# Pairing a minibinder with the edge of a hydrolase sheet

An exposed β-strand offers backbone hydrogen bonds, but water satisfies those too, so a binder must also fit the surrounding side chains. On this YqiA/YcfP family alpha/beta fold hydrolase from Zhongshania, that meant a mixture of hydrophobic patches, glutamates and arginines. All structures and outcomes here were computed, and none was measured experimentally.

Target sequence: MKVIFSHGLESGPWGSKIKYLASIAIEMGWDVDSIDYSGIRNPDDRVNKLLEYLNQEKQPFLLCGSSMGGYVSVVASKYKKPLALFLMAPALYLPGYREQIFAPNGRVTIIHGVSDDVVPFENSQRFVREHLETELHLIESDHRLNDSLEVVGKVFKHVLENLSQADKN

Starting binder sequence: MFFNRDEDQEVTVEKDGETKTIRAPNVPPDPPVGSRQTIVNKEGEGSILARVESYEISEDGKTAVIRAEDGSIVTFRAVPKER

Modelled complex:
Amino acid sequence: MKVIFSHGLESGPWGSKIKYLASIAIEMGWDVDSIDYSGIRNPDDRVNKLLEYLNQEKQPFLLCGSSMGGYVSVVASKYKKPLALFLMAPALYLPGYREQIFAPNGRVTIIHGVSDDVVPFENSQRFVREHLETELHLIESDHRLNDSLEVVGKVFKHVLENLSQADKN
Amino acid sequence: MFFNRDEDQEVTVEKDGETKTIRAPNVPPDPPVGSRQTIVNKEGEGSILARVESYEISEDGKTAVIRAEDGSIVTFRAVPKER
């Protein structure tokens, strides 16, 4: 089982948040990869890059996306079904993004900071209203979630534990 | 308390014969029936919910109660922020 990370617009594939979550996944026996979207500013071109990657992937995978990478993961999941999606402050329902109606495949977990001034947390609440199987965690943090990485890590670990347990059954 | 971000809320979770009270940010507690939403404080404590069955506001408007499908009862009460 593999975690595939998608970073945000202004970050890179191995920023501190992704490194932290990758270390948790590796310790739990998951393979990890983080796609480098540097040089691709258009979110829908990033979706195409993720889909090309997923066409070659043979393992069951979890999609983990932050901000724009959250959008990219949700849109790609329509065409390539993951085990689950773990989304951090996903850039949903923003102006200028092509997709404004979502059809994710797989169980969605969202973490969103209540003080996010880049992507309103209410956009994640809207996503829950449209996709009732979604699990939403509202936390005391800003868009970057840096002040709450322990909380993010605990929720992420729990999602991986549930998937590992279900695989054994 | 509802939609007032200048306050916190006390969140009481009753599940499996146990009761726990935490302090969390005051965000809209208006989850749709059938949804799952938690609010997690800085200590990593949360009002983890199973699927929401019902949502009620008390007669005095100061308390909200959510009943979940797993039998959990979550009660929200607005309080001043701690310093």

The binder had 83 residues, so positions above 100 always belong to the target. Initially, its third strand paired with target L136 and L138, while the preceding stretch lay across V114, F121, R129 and L132. Binder R5 and R51 formed salt bridges with E122 and E133. Each round mutated the template, meaning the best design so far.

## The paired strand and nearby loops

Round 1 introduced V40I and E43D, and the variant was predicted to bind better. On the third strand, I40 kept valine's contacts with target L138, I139 and V151, adding packing against H137 and a backbone hydrogen bond with E140. Binder Q37 lost its contacts with Q125 and L138, while loop position 43 made no steady contact either way. The larger isoleucine plausibly filled the hydrophobic patch better, although it was not tested alone. Both mutations entered the template.

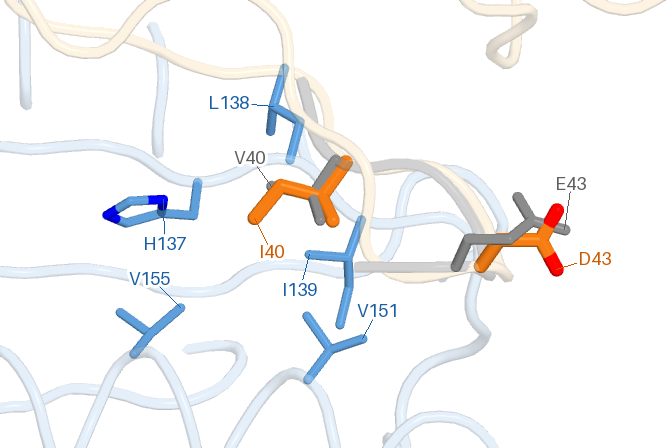
V40I and E43D, with target H137, L138, I139, V151 and V155; close-ups show old side chains in gray, new ones in orange and target residues in blue. These views use one predicted model apiece and draw its polar contacts as dashes; the description keeps to bonds found in a majority of the models.

With P32L, round 2 gave a design expected to be a weaker binder. The loop proline had rested against target V128, R129 and L132, whereas leucine reached only R129. Binder P28 also left F121, though Q37 regained its lost contacts. Proline's compact ring probably suited this surface better, and it stayed.

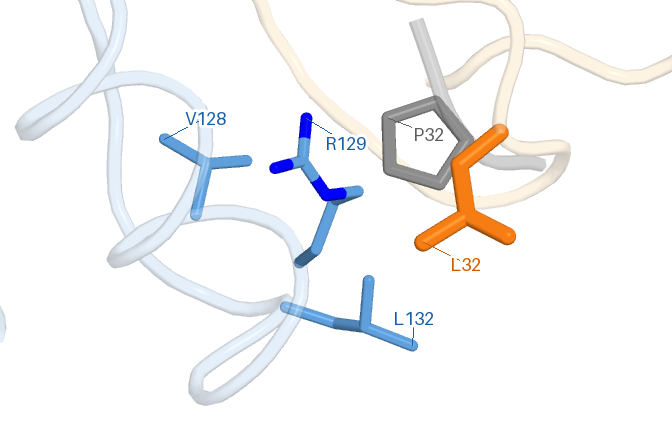
P32L, with target V128, R129 and L132.

G61E, in round 3, left predicted binding about the same. Neither residue at this loop position touched the target steadily, consistent with the neutral result. The template was unchanged.

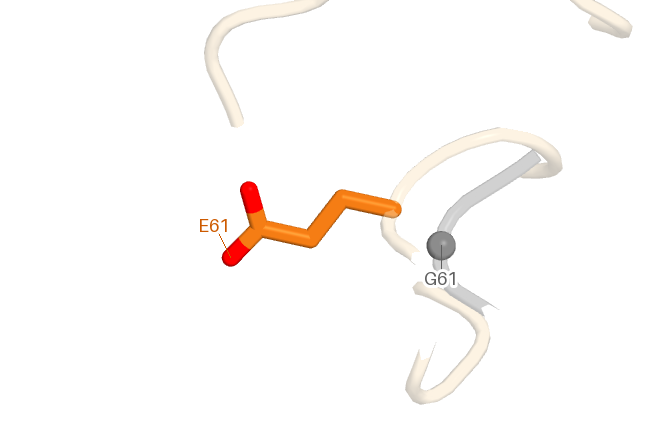
G61E, with no target residue close enough to draw.

Round 4 combined D30Q and Q37L and was far inferior by the score. Loop residue D30 had lacked a steady partner, while strand residue Q37 had packed against target L136. The variant could not be placed reliably, so its contacts were unknown and neither mutation could be singled out. Both were dropped.

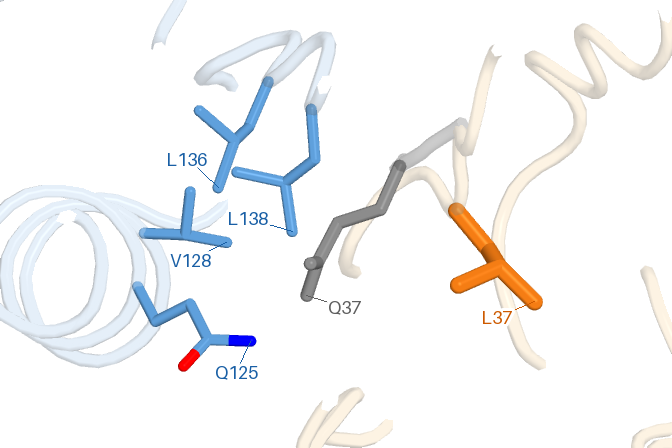
Q37L, with target Q125, V128, L136 and L138.

In round 5, I39K was predicted to bind far worse and was discarded. Isoleucine had only grazed target L138, yet the lysine variant had no trustworthy bound arrangement. A charge here may have been costly beside that leucine, or may have unsettled the binder's own strand.

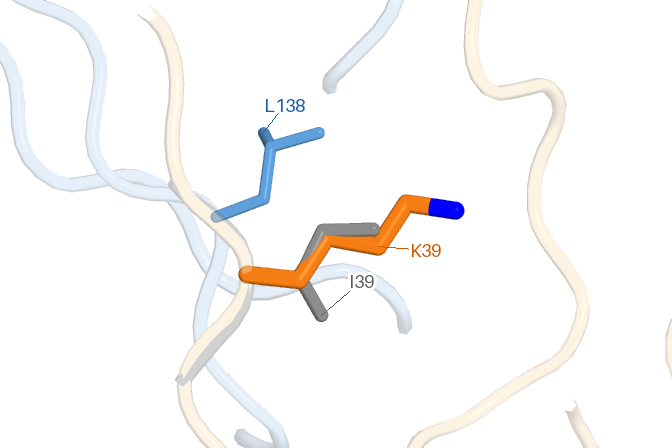
I39K, with target L138.

## Binder positions 28 and 36

Round 6 made P28D, which was expected to be a stronger binder. This loop position gave up packing against target F121, but both D28 and P29 now hydrogen-bonded through the backbone to Q125. Binder I39 also settled against L138. Because the new bonds involved backbone, the benefit may have come from loop geometry more than from charge. D28 joined the template.

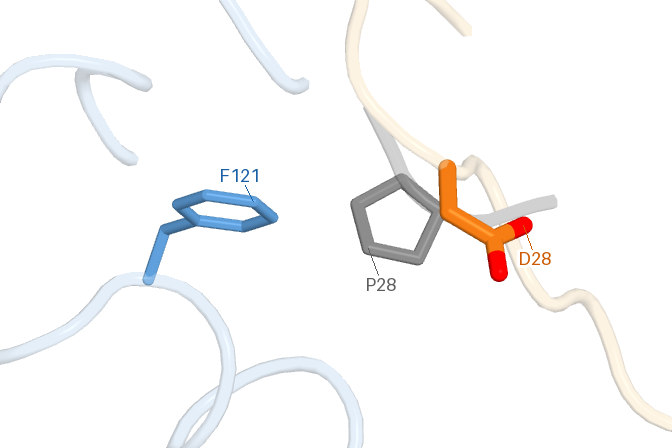
P28D, with target F121.

D28P and R36F together, in round 7, were far inferior by the score. Proline recovered target F121 and kept a backbone bond to Q125, but binder P29 lost its own. On the third strand, F36 preserved the pairing with L136 and traded arginine's proximity to the positive R107 for packing against E135. Neither mutation was retained.

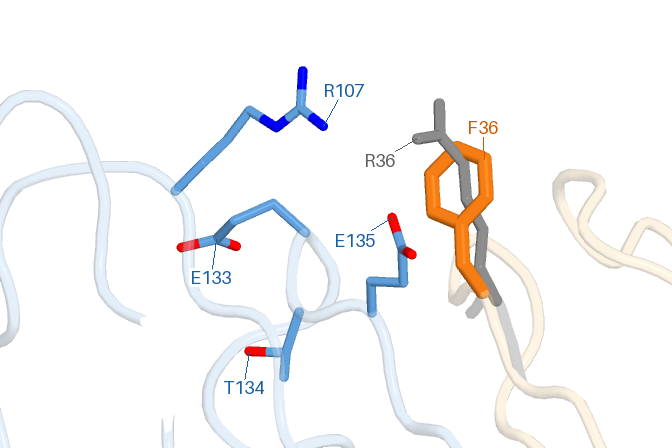
R36F, with target R107, E133, T134 and E135.

Round 8 tested R36F alone, and it was predicted to bind worse. Phenylalanine again met target E135 and removed the like-charge pairing with R107, while binder I39 slipped off L138. Relieving that apparent repulsion was not enough in this template, which kept R36. The milder setback suggested that D28P had contributed to the previous one.

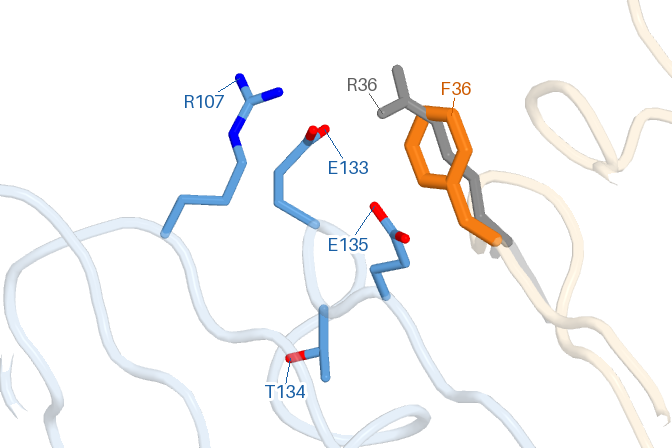
R36F, with target R107, E133, T134 and E135.

## The rim of the interface

Round 9 brought P25G, N41D and L49T, giving a design expected to be a far weaker binder. P25, on the second strand, had packed against target V114 and E140. In the loops, N41 had brushed E140 and L49 had rested on E135. No dependable complex emerged. Lost packing or a new acid near E140 could have been responsible, and the set was rejected.

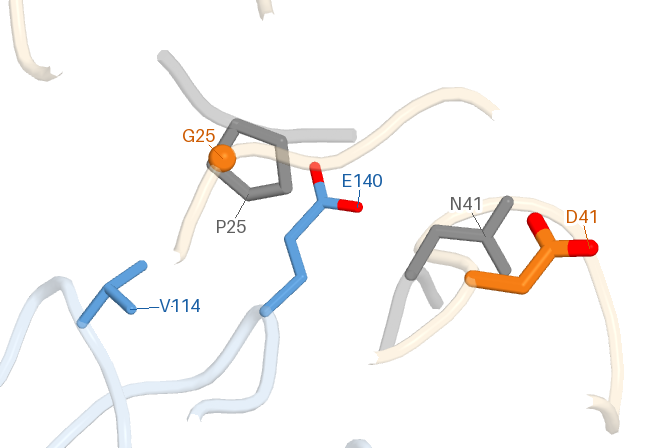
P25G and N41D, with the variant laid onto the earlier design's pose beside target V114 and E140.

The loop mutations V27I, P32A and R51N of round 10 were predicted to bind far worse. V27 had covered target V114 and F121, P32 had covered V128, R129 and L132, and R51 had paired with E133. The variant's placement was too uncertain to read. Alanine offers less surface and asparagine cannot form a salt bridge, but their separate costs were unknown. The template stood.

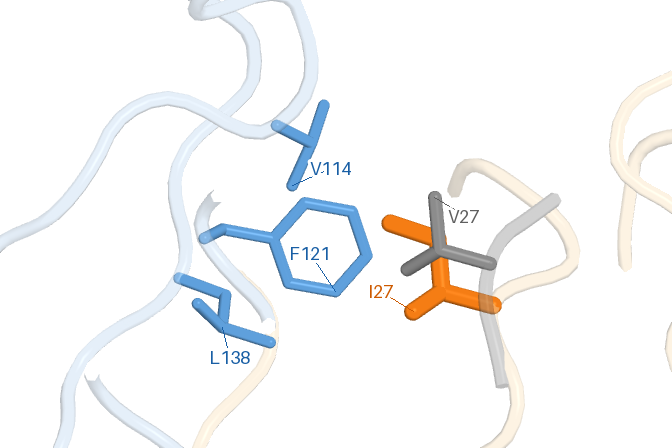
V27I, with target V114, F121 and L138.

For round 11, D28T, K42Q and R51L proved far inferior by the score and were set aside. These loop positions had engaged target Q125, E140 and E133, respectively, and again no reliable complex was obtained. Removing positive charges beside glutamates might have hurt, though D28T could equally have mattered.

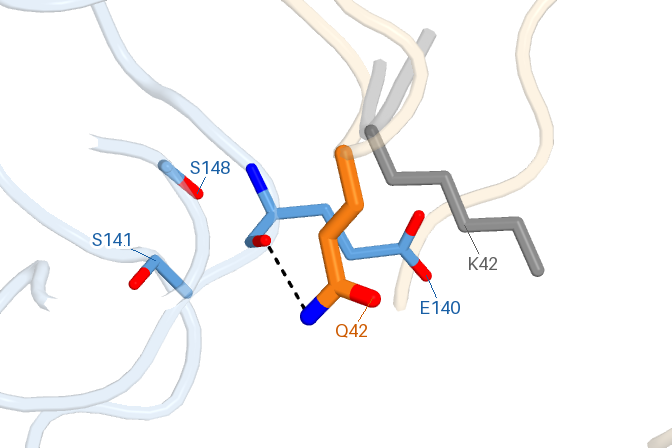
K42Q, with target E140, S141 and S148.

Round 12 combined I22F, R36F and K42A, and the result was predicted to bind better. Position 22, on the second strand, had no steady target contact before or after. F36 kept its backbone pairing with target L136 without the like charge near R107. A42 preserved lysine's backbone bond and packing with E140, suggesting that those contacts needed no long, charged side chain. Since R36F alone had been unfavorable, its companions evidently mattered, but the contacts did not reveal how. All three were carried forward.

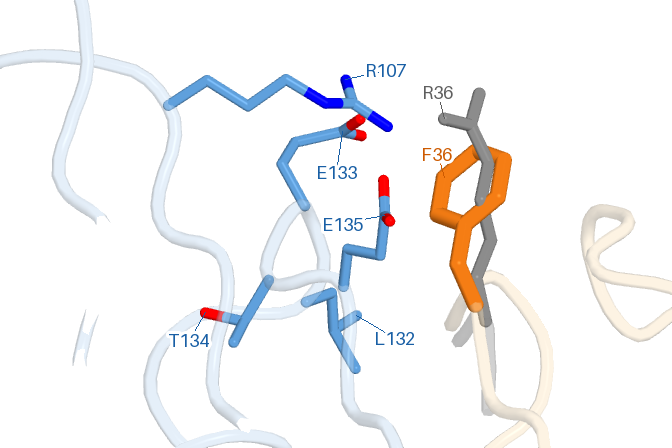
R36F, with target R107, L132, E133, T134 and E135.

## The loop beside Q125 and the periphery

D28P on this template, in round 13, was expected to be a weaker binder. Both residues made a backbone hydrogen bond to target Q125, so the contacts left the decline unexplained. Proline's restricted backbone may have suited the loop less well. Aspartate remained.

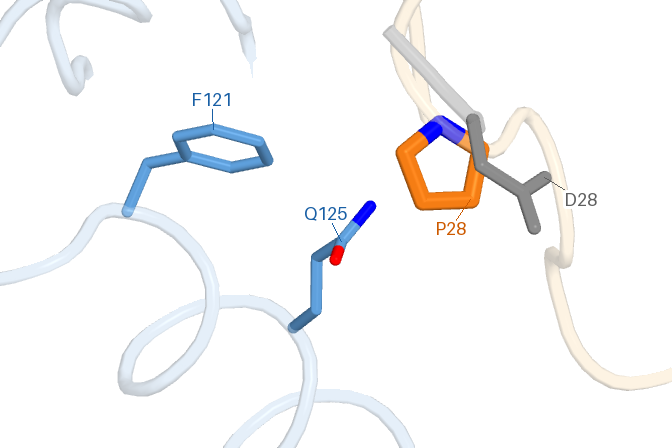
D28P, with target F121 and Q125.

Round 14 changed three loop residues through N26Q, S47A and L49M, and was far inferior by the score. Positions 26 and 47 had no steady partners in either form. Methionine lost leucine's packing against target E135, although binder R51 gained a hydrogen bond to the backbone of L132. That lost packing may have contributed, but it was not isolated, and nothing was kept.

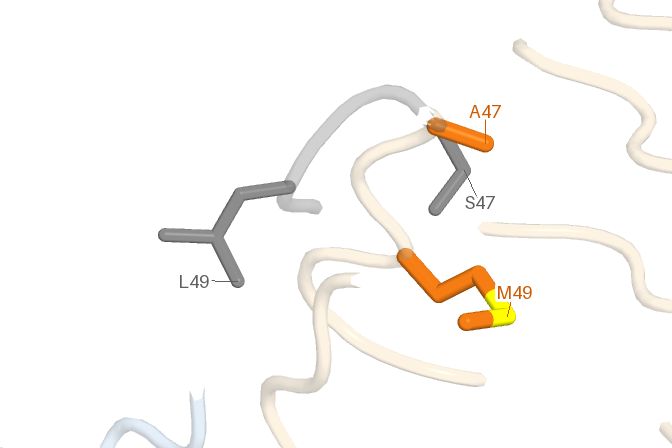
L49M and S47A, with the old binder laid onto the new pose and no target residue close enough to draw.

After D43E, G46A and F76L in round 15, the design was predicted to bind far worse. None of these positions, two in loops and one on the sixth strand, steadily touched the target before or after. Even so, binder P29 lost its bond to Q125, P32 left V128 and L49 left E135. Gains by F36 at H137 and by Q37 at Q125 and L138 did not compensate. The mutations may have reshaped the binder itself, and they were dropped.

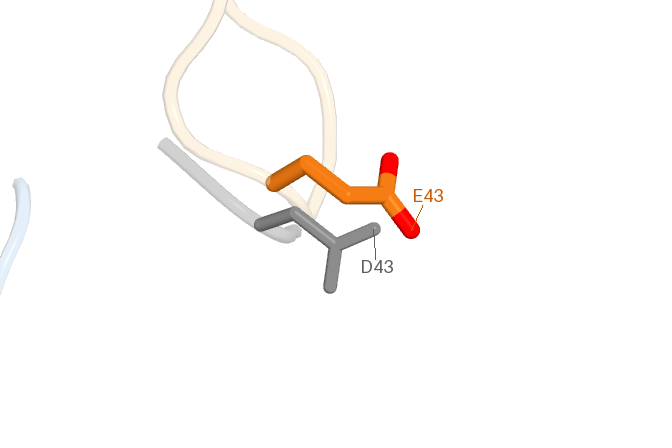
D43E, with no target residue close enough to draw.

Round 16, with the loop mutations D28P, L49M and E82K, was inferior by the score. P28 added target F121 while still bonding to Q125, M49 lost E135, and position 82 stayed out of contact. Binder V27, F36 and Q37 gained contacts, but P29 lost Q125, P32 lost V128, and a salt bridge that the template made between D30 and R129 disappeared. Disturbance of this loop was a plausible cause, and the template was retained.

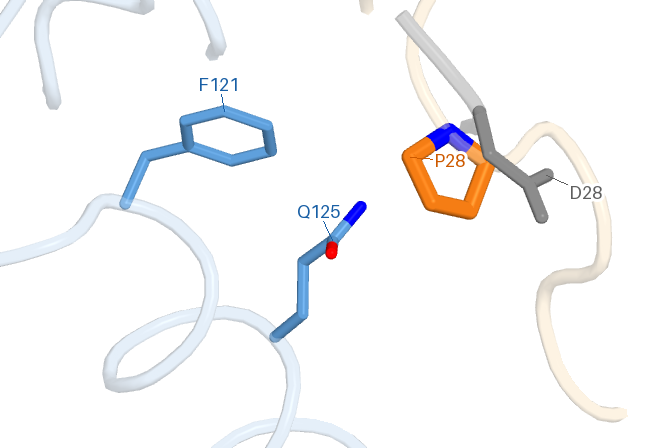
D28P, with target F121 and Q125.

D28P, D43E and G61E made up round 17, which was expected to be a weaker binder. P28 again touched target F121 and Q125, and E61 had no steady partner. Unlike the shorter aspartate, E43 came close to the similarly charged E140. The P29 bond to Q125 vanished, as did the salt bridges from D30 to R129 and R51 to E133. These losses could account for the decline, and the mutations were not adopted.

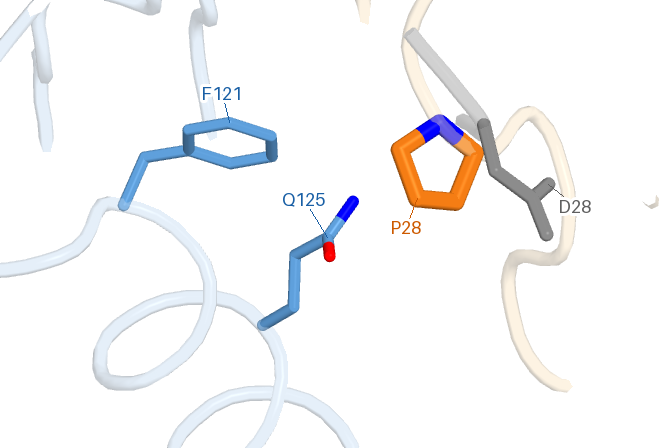
D28P, with target F121 and Q125.

## The interface as a whole

The best design came from round 12 and carried I22F, P28D, R36F, V40I, K42A and E43D. It was predicted to bind far better than the starting design, with a confidently modelled interface.

Final binder sequence: MFFNRDEDQEVTVEKDGETKTFRAPNVDPDPPVGSFQTIINADGEGSILARVESYEISEDGKTAVIRAEDGSIVTFRAVPKER

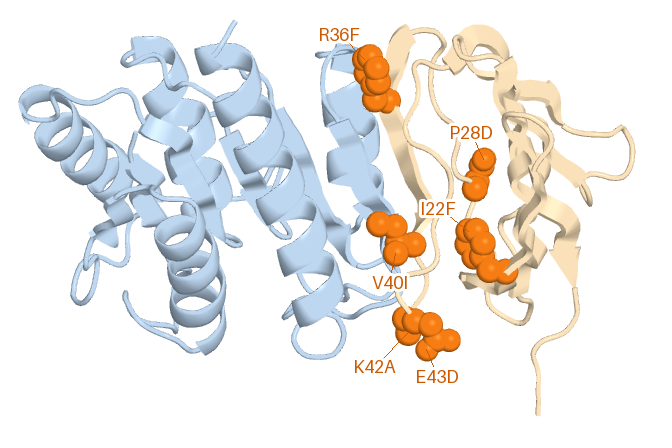
The final complex, with the target in pale blue, the binder in pale orange and side chains that differ from the start as orange spheres.

The predictions favored a strand whose backbone, at binder positions 36, 38 and 40, paired with target L136, L138 and E140. Along it, T38 offered a hydrogen bond to H137, and hydrophobic I40 covered I139 and V151. Alanine sufficed at 42, while phenylalanine at 36 was favorable only in combination.

Beside the strand, the favored design placed compact nonpolar residues at 25, 27 and 32, across target V114, F121, V128 and L132. Aspartate at 28 was preferred to proline, with the loop backbone bonding to Q125. Complementary charges lined the rim, with binder R5 at E122, D30 at R129 and R51 at E133, and L49 packed against E135, though none of these was tested alone.

The clearest choices to avoid were lysine at 39, leucine at 32 and proline at 28. The predictions also argued for caution with grouped mutations around the rim, and even at positions that never steadily touched the target.